# Binding a helix-turn-helix domain with an antibody Fv

The site considered here mixes two kinds of chemistry. Leucine and alanine side chains offer nonpolar surface to bury, but beside them lie glutamates and exposed backbone groups, which give up water readily only when offered another polar partner. The target is an HTH cro/C1-type domain-containing protein from Pseudomonadota, possibly a single domain of it. All structures and binding outcomes here are computed, not measured.

Target sequence: MDMRKLVGENFKRIRLSKGLTQEEFSALSGFSQQYISGLEGGRRNPTVVTLYELATALGISHLDLLRPTAGRGR

Starting Fv: VH: QVQLVQSGAEVKKPGASVKVSCKASGYTFTDGYMHWVRQAPGQGLEWMGRILVGLGDTKYAPRLQDRVTMTRDTSTSTVYMELSSLRSEDTAVYYCARVDFSRRTTYWGQGTTVTVSS VL: DVVMTQSPLSLPVTLGQPASISCKSSQSLQATDGTNLLHWFQQRPGQSPRRLIYKGSNRASGVPDRFSGSGSGTDFTLKISRVEAEDVGVYYCMQGIQLPFTFGQGTRLEIK

In silico complex, binder last:
Amino acid sequence: MDMRKLVGENFKRIRLSKGLTQEEFSALSGFSQQYISGLEGGRRNPTVVTLYELATALGISHLDLLRPTAGRGR
Amino acid sequence: QVQLVQSGAEVKKPGASVKVSCKASGYTFTDGYMHWVRQAPGQGLEWMGRILVGLGDTKYAPRLQDRVTMTRDTSTSTVYMELSSLRSEDTAVYYCARVDFSRRTTYWGQGTTVTVSS
Amino acid sequence: DVVMTQSPLSLPVTLGQPASISCKSSQSLQATDGTNLLHWFQQRPGQSPRRLIYKGSNRASGVPDRFSGSGSGTDFTLKISRVEAEDVGVYYCMQGIQLPFTFGQGTRLEIK
């Protein structure tokens, strides 16, 4: 299991479910659009604190970013 | 139901500071952002900044960043906007606003009139 | 800063007739996924603003279907198909693509 890919896929799914573009989230949260793109692509390895900050900025628990994707076709 | 209730009108002299409160109810206070927007008499809207309520992280409009401070008190579900070194051009109605992406709408406080006069 | 320019600034309209408000931005408001981060607000006399349209063309909750938004990139339009007395007020466009968020100057809609 690649934890960076797991977090990136969860972040993207939840961001899209809230109707947010990467640019909109970037403007609101202060994370750069380039960082968010890399995160969603599984290319960033956030610290535990950064993970909590990302989740808070989305309005969710950081546990939701760590939730396994078992049973998904991806 | 979501409500944003702001503190009452203020009259200030140039050089003073003002602190406007915005008490939130009807939703989880620490979810998301609170924005502040002001409107000078007969003028349009100006975005002042926003606070990420759960973390207290702030971003301000560059023209105001030296004079504006936004804070929150999670125990009272209240956000504050403080503007220092007041000038006559700071006379405006100040609004707090929350965007609710899940309901695809924005909730606004009733506005707080701040008058800066010598 | 992204400059938002509205026209007209004053819009007298006969009841029951259509109204159209233009908003132009100094740079593209289109996100990489094609979404236009342009929003419309209405402010009735003596009231707080309210959101009418989000992301170019989507009506906010509770907004009548006589309001519609269109356009992309740098050019956007708000249309009211049949103006009613309750539509009197000032209409603002706002860009949400980058900080600071910026508004147009406003368009004052009045009944002739």
């Amino acid at each position: 299991m690649d934890m960076r890919k797991l977090v990136g896929e969860n972040f993207k799914r939840i961001r899209l479910s809230k109707g947010l573009t990467q640019e909109e989230f970037s403007a609101l949260s202060g994370f750069s659009q380039q960082y968010i793109s890399g995160l969603e692509g599984g290319r960033r390895n956030p610290t535990v604190v950064t993970l909590y900050e990302l989740a808070t900025a989305l309005g969710i628990s950081h546990l939701d970013l760590l939730r396994p994707t078992a049973g998904r076709g991806r | 139901q979501v409500q944003l209730v702001q503190s009452g009108a203020e009259v200030k002299k140039p050089g003073a500071s003002v602190k406007v409160s915005c008490k939130a109810s009807g939703y989880t206070f620490t979810d998301g952002y609170m924005h502040w927007v002001r409107q000078a008499p007969g003028q349009g809207l100006e975005w002042m900044g926003r606070i990420l309520v759960g973390l207290g992280d702030t971003k301000y409009a560059p023209r105001l960043q030296d004079r504006v401070t936004m804070t929150r008190d999670t125990s009272t579900s209240t956000v504050y906007m403080e503007l220092s070194s007041l000038r006559s051009e700071d006379t405006a109605v100040y609004y707090c606003a929350r965007v609710d992406f899940s309901r695809r709408t924005t909730y606004w406080g009733q506005g707080t009139t701040v008058t800066v006069s010598s | 800063d992204v400059v938002m320019t509205q026209s007209p600034l004053s819009l007298p309209v006969t009841l029951g007739q259509p109204a159209s408000i233009s908003c132009k931005s100094s740079q593209s408001l289109q996100a990489t996924d094609g979404t236009n981060l342009l929003h419309w607000f209405q402010q009735r006399p003596g009231q707080s603003p309210r959101r009418l349209i989000y992301k170019g063309s989507n009506r906010a909750s509770g907004v009548p279907d006589r309001f519609s938004g269109s356009g992309s990139g740098t050019d956007f339009t708000l249309k009211i198909s049949r103006v009613e007395a309750e539509d009197v007020g000032v209409y603002y466009c706002m860009q949400g693509i980058q900080l600071p968020f910026t508004f147009g100057q406003g368009t004052r809609l009045e009944i002739k």

Numbering runs sequentially along each chain, not by an antibody scheme. Binder residues are labelled heavy or light. Each design is made from, and compared with, the best so far, called the reference.

In the starting model, the heavy chain covers target Leu20, Leu28 and the helix from Tyr52 to Ala57. Heavy Tyr33 and Arg50 hydrogen-bond to the backbone of target Ala57 and Leu28, respectively. The light chain meets the stretch from target Gly19 to Leu28, including the acidic Glu23 and Glu24.

## 1. Heavy Phe101Leu + light Thr32Ser

Heavy Phe101, in CDR-H3, rests against target Leu20, Glu24 and Leu28. Light Thr32, in CDR-L1, lies against target Glu23 and hydrogen-bonds to it through backbone and side chain. Predicted binding is on par with the reference, which stays.

The leucine retains only target Leu20, while the serine loses the packing but keeps the hydrogen bonds. The extra surface buried by the ring and the methyl group appears dispensable.

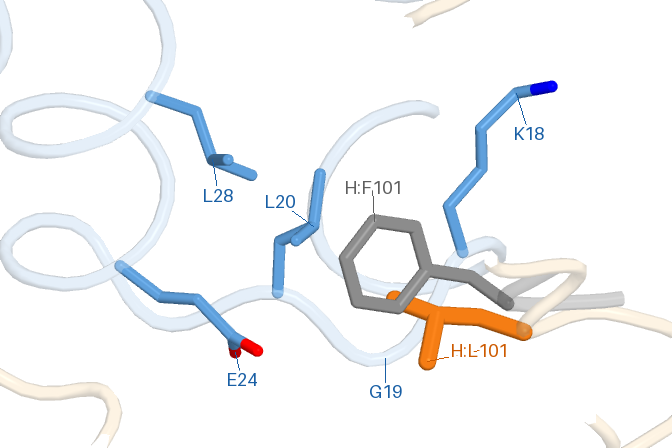
Heavy Phe101Leu is shown with target Lys18, Gly19, Leu20, Glu24 and Leu28, with the old side chain gray, the new one orange and target residues blue. These views use one predicted model apiece and draw its polar contacts as dashes; the description keeps to bonds found in a majority of the models.

## 2. Heavy Leu52Asp + light Ala31Asn

Heavy Leu52, in CDR-H2, contacts target Ala57, and light Ala31, in CDR-L1, sits against target Thr21 and Glu23. The predicted effect on binding is strongly negative, and both substitutions are dropped.

No reliable bound arrangement emerges. Aspartate may bury a charge against nonpolar surface, and asparagine may crowd the space of a methyl group, but their effects cannot be separated.

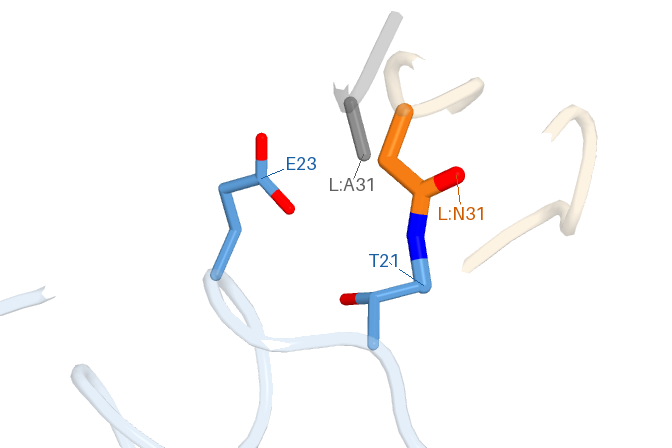
Light Ala31Asn is shown with target Thr21 and Glu23.

## 3. Light Ala31Trp + light Thr32Asn

These neighbours both meet target Glu23, the alanine by packing and the threonine also by hydrogen bonding. The pair of substitutions leaves the modelled hold far looser, so the reference stands.

The binder cannot be placed with confidence. An indole may be too large here, or asparagine may disturb the geometry that holds the glutamate.

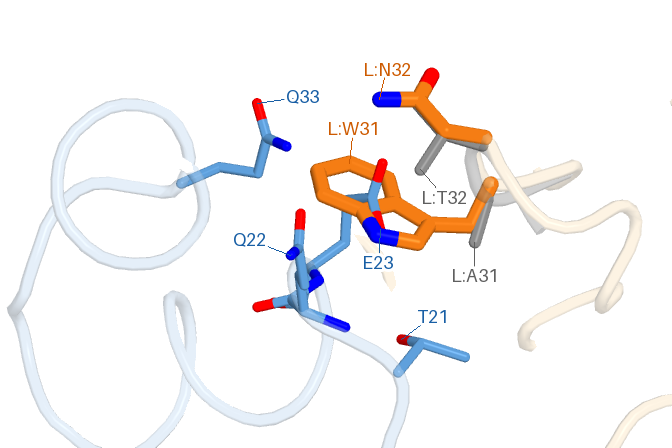
Light Ala31Trp + Thr32Asn is overlaid on the earlier pose, with target Thr21, Gln22, Glu23 and Gln33.

## 4. Heavy Gly54Gln

Heavy Gly54, in CDR-H2, only grazes target Thr56. Glutamine is a predicted improvement, and this design becomes the reference.

The new side chain lies against target Thr56. Because the substitution comes alone, the gain belongs to it. Its methylene groups probably cover helix surface that glycine cannot reach, while its amide suits a partly exposed position.

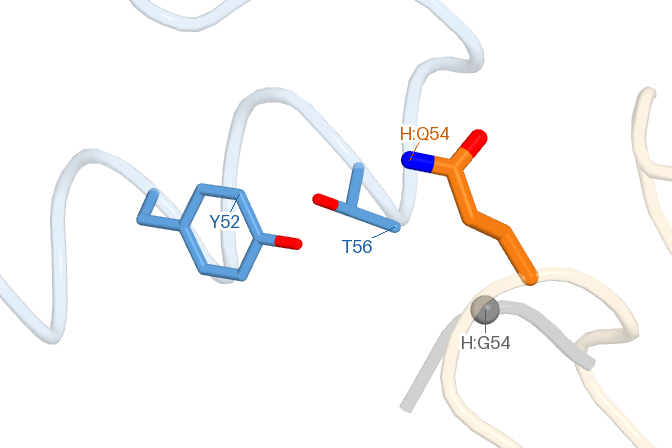
Heavy Gly54Gln is shown with target Tyr52 and Thr56.

## 5. Heavy Lys59Gln + light Asp33Leu

Heavy Lys59, in CDR-H2, brushes target Ser29 and Gly30, and light Asp33, in CDR-L1, just reaches target Thr21. The binder is predicted to be much looser than the reference, and neither substitution is kept.

The pose is uncertain, and such faint original contacts do not explain the loss. Each substitution removes a charge, which might matter for loop shape or longer-range electrostatics.

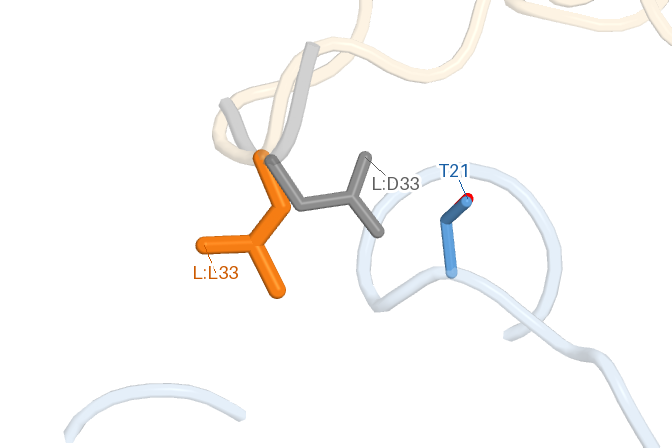
Light Asp33Leu is overlaid on the earlier pose beside target Thr21.

## 6. Heavy Gly56Ala + heavy Ser102Gly

Neither heavy Gly56, in CDR-H2, nor heavy Ser102, in CDR-H3, touches the target consistently. The computed effect on binding is positive, and both substitutions enter the reference.

Heavy Ala56 still has no lasting contact, and heavy Gly102 merely skims target Lys18, so contacts explain little. Adding or removing glycine changes the backbone angles available, and either loop may now settle more favorably.

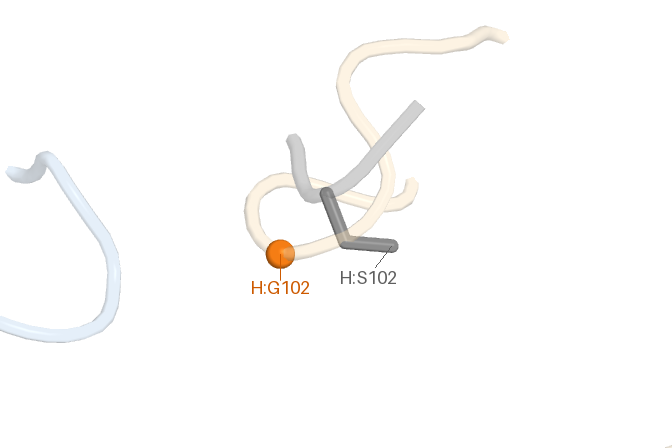
Heavy Ser102Gly is shown with no target residue near enough to draw.

## 7. Light Ala31Val + light Asp33Glu

Light Ala31 fits against target Thr21 and Glu23, while light Asp33 lightly touches that threonine. These substitutions leave the predicted hold far looser and are discarded.

Valine keeps the alanine's partners, and glutamate gains a salt bridge to target Arg15, so the contacts alone do not account for the result. A branched or lengthened side chain may strain CDR-L1. A new salt bridge need not repay such costs, especially where water competes for the charges.

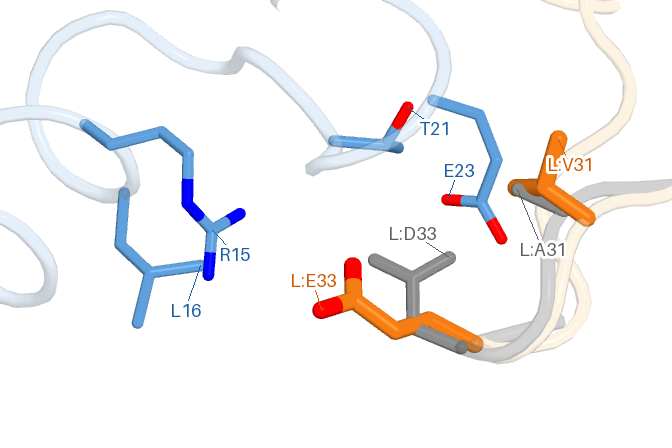
Light Ala31Val + Asp33Glu is shown with target Arg15, Leu16, Thr21 and Glu23.

## 8. Heavy Phe101Leu

In the current reference, heavy Phe101 contacts target Leu20 and Leu28. Leucine alone brings essentially no change in predicted binding and is not adopted.

It keeps target Leu20 but not Leu28, and heavy Tyr33 loses its packing against target Ala57. As design 1 suggests, an aliphatic side chain seems sufficient here.

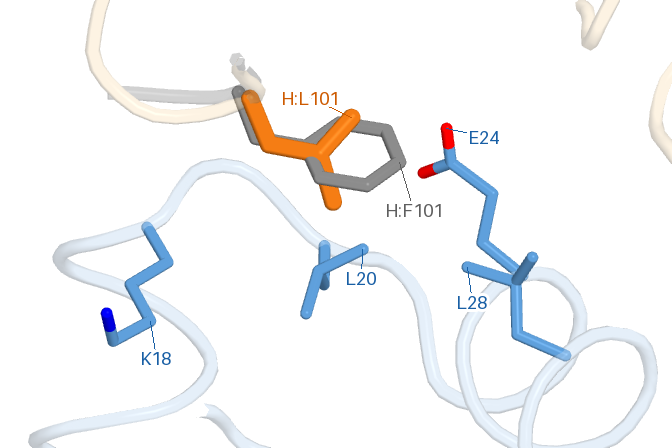
Heavy Phe101Leu is shown with target Lys18, Leu20, Glu24 and Leu28.

## 9. Heavy His35Trp

Heavy His35, in CDR-H1, makes marginal contact with target Leu28. With tryptophan, the binder is expected to be looser than the reference, so histidine stays.

The larger ring still only grazes that leucine. This position usually lies near the junction of the heavy and light domains, where extra bulk may displace neighbours without burying more target.

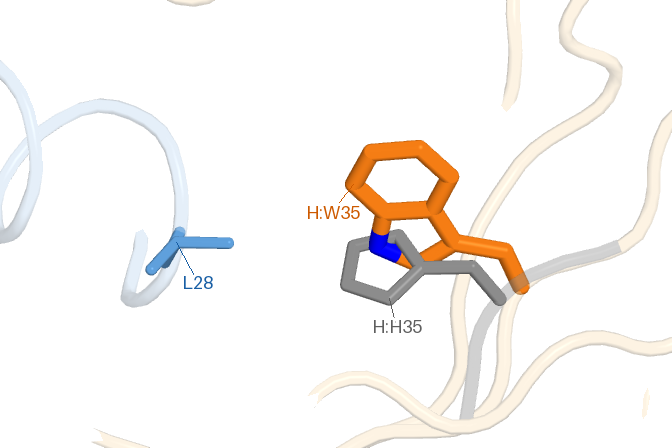
Heavy His35Trp is shown beside target Leu28.

## 10. Light Asp33Val + light Lys55Tyr

Light Asp33 skims target Thr21. Light Lys55, in CDR-L2, forms a salt bridge with target Glu24 and a hydrogen bond to the backbone of target Gly19. The modelled effect on binding is strongly negative, and the reference is unchanged.

No dependable pose results. Tyrosine cannot replace lysine's charge, which is a plausible cause. However, the other designs altering light Asp33 also fare badly, so valine may contribute.

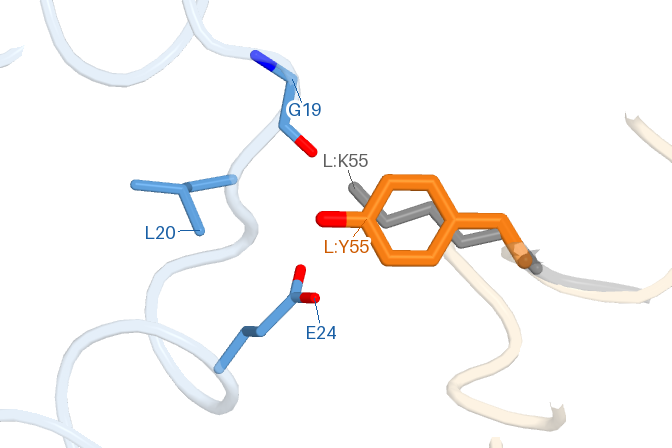
Light Lys55Tyr is overlaid on the earlier pose, with target Gly19, Leu20 and Glu24.

## 11. Light Gln98Val

Light Gln98, in CDR-L3, just reaches target Ala27. Valine leaves the predicted hold about as it was and is not carried forward.

The shorter side chain has no persistent target contact, suggesting that the original touch contributes little.

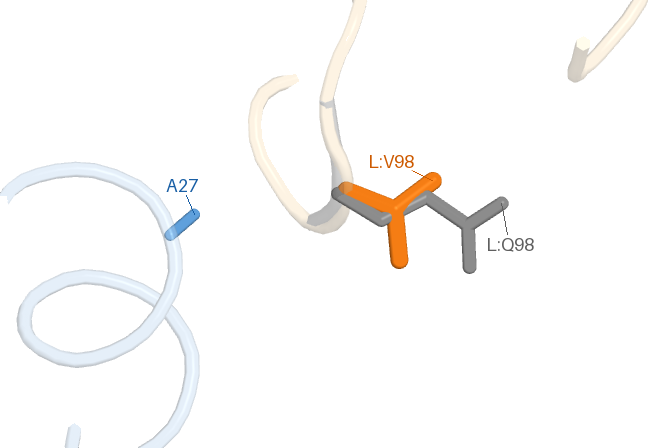
Light Gln98Val is shown with target Ala27.

## 12. Heavy Leu52Val + heavy Phe101His + light Thr32Asn

Heavy Leu52 covers target Thr56 and Ala57, heavy Phe101 covers target Leu20 and Leu28, and light Thr32 hydrogen-bonds to target Glu23. The design is a large predicted regression and is set aside.

Its placement is unresolved. Valine shortens a nonpolar contact, histidine brings polarity to a leucine patch, and asparagine repositions hydrogen-bonding groups. Any of these could be responsible.

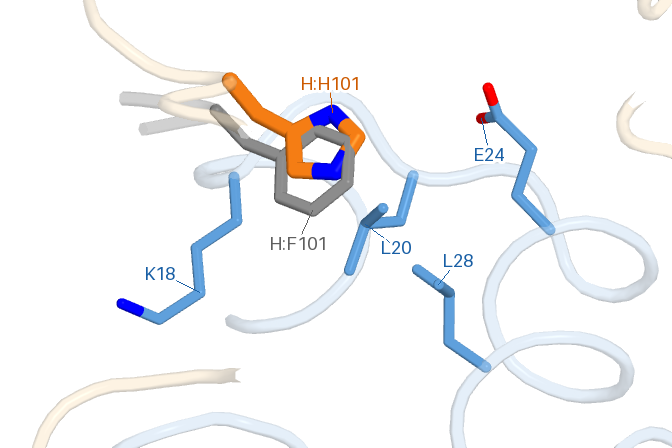
Heavy Phe101His is shown with target Lys18, Leu20, Glu24 and Leu28.

## 13. Heavy Val99Leu

Heavy Val99, in CDR-H3, has no regular contact with the target. With leucine, computed binding is on par with the reference, which is retained.

Leucine does not engage the target either. Heavy Tyr33 loses packing against target Ala57, and heavy Phe101 against target Leu20, apparently at little cost.

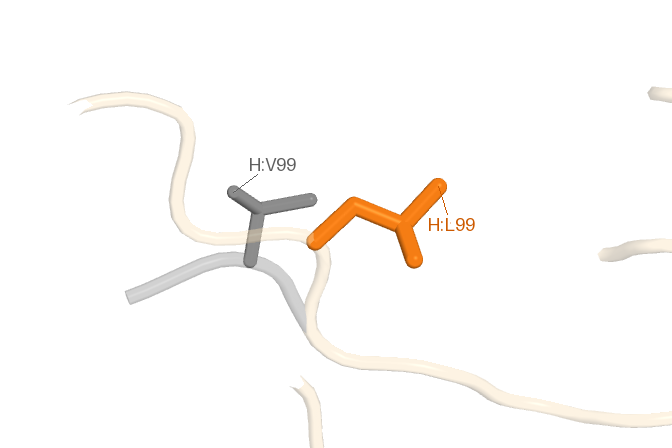
Heavy Val99Leu is shown with no target residue within drawing range.

## 14. Heavy Asp31Leu + heavy Phe101Leu + light Leu99Ala

Heavy Asp31, in CDR-H1, lacks a stable target contact. Heavy Phe101 meets target Leu20 and Leu28, and light Leu99, in CDR-L3, rests on target Ala27. The predicted effect on binding is positive, and all three substitutions join the reference.

Heavy Leu31 now lies against target Gly59, heavy Leu101 keeps target Leu20, and light Ala99 only brushes target Ala27. Heavy Arg50 gains a hydrogen bond to the backbone of target Ser29. Since heavy Phe101Leu is neutral alone, the gain may come from covering the exposed glycine or from closer seating allowed by the smaller alanine. Neither is tested separately.

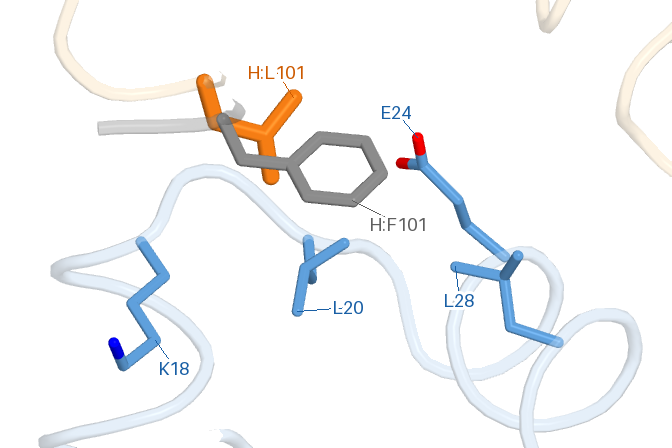
Heavy Phe101Leu is shown among target Lys18, Leu20, Glu24 and Leu28.

## 15. Heavy Leu101Trp + light Phe101Tyr

Heavy Leu101 touches target Leu20, while light Phe101, in CDR-L3, covers target Ala27 and Leu28. The substitutions leave the expected hold far looser, and neither is kept.

The model finds no trustworthy pose. Tryptophan may overfill its space, or the tyrosine hydroxyl may be buried without a partner.

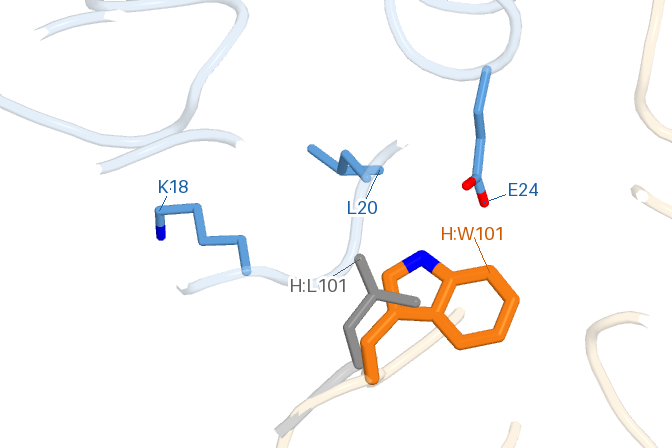
Heavy Leu101Trp is overlaid on the earlier pose, with target Lys18, Leu20 and Glu24.

## 16. Light Phe101Thr

Here only the light-chain ring over target Ala27 and Leu28 is replaced. The result is a large regression in predicted binding, so phenylalanine stays.

Threonine makes no sustained target contact. It is probably too short and too polar to cover this patch, and the single substitution ties the loss to this position.

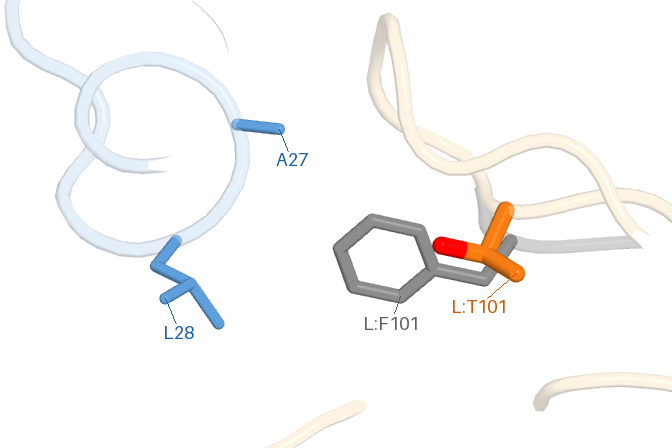
Light Phe101Thr is shown with target Ala27 and Leu28.

## 17. Heavy Thr105Gly

Heavy Thr105, in CDR-H3, does not consistently meet the target. With glycine, predicted binding is on par with the reference, which stands.

Glycine also lacks a lasting contact, and heavy Leu101 loses its packing against target Leu20. The loop seems to tolerate some rearrangement.

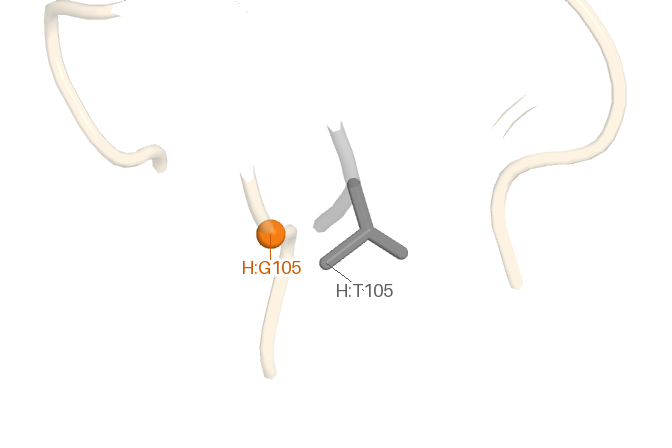
Heavy Thr105Gly is shown with no target residue close enough to include.

## The resulting binder

The best overall is design 14, predicted to bind far better than the start, with a confidently modelled interface. It carries heavy Asp31Leu + Gly54Gln + Gly56Ala + Phe101Leu + Ser102Gly and light Leu99Ala. In this complex, heavy Gln54 also hydrogen-bonds to target Tyr52.

Final Fv: VH: QVQLVQSGAEVKKPGASVKVSCKASGYTFTLGYMHWVRQAPGQGLEWMGRILVQLADTKYAPRLQDRVTMTRDTSTSTVYMELSSLRSEDTAVYYCARVDLGRRTTYWGQGTTVTVSS VL: DVVMTQSPLSLPVTLGQPASISCKSSQSLQATDGTNLLHWFQQRPGQSPRRLIYKGSNRASGVPDRFSGSGSGTDFTLKISRVEAEDVGVYYCMQGIQAPFTFGQGTRLEIK

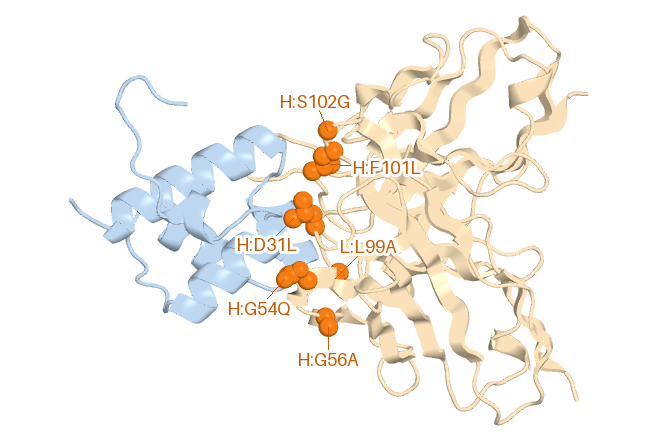
The whole final complex is shown with the target pale blue, the binder pale orange and side chains that differ from the start as orange spheres.

## What this target wants

The predictions favor well-fitted nonpolar side chains over the hydrophobic surface. Light Phe101 on target Ala27 and Leu28 is the clearest case. Heavy position 101 accepts leucine or phenylalanine near target Leu20. Heavy Leu52 and Leu55 cover the helix around target Thr56, where heavy Gln54 adds a gain of its own. Heavy Leu31, Ala56 and Gly102 and light Ala99 are supported only in combination.

For the polar groups, the favored designs keep light Lys55 opposite target Glu24, a small hydroxyl side chain at light position 32 for target Glu23, and heavy Tyr33 and Arg50 bonded to target backbone.

The predictions argue against tryptophan at heavy position 35 and threonine at light position 101. With less certainty, because the substitutions come in groups, they discourage enlarging light Ala31, replacing light Asp33, light Lys55, heavy Leu52 or heavy Lys59, and adding polarity or excess bulk over the target's leucines.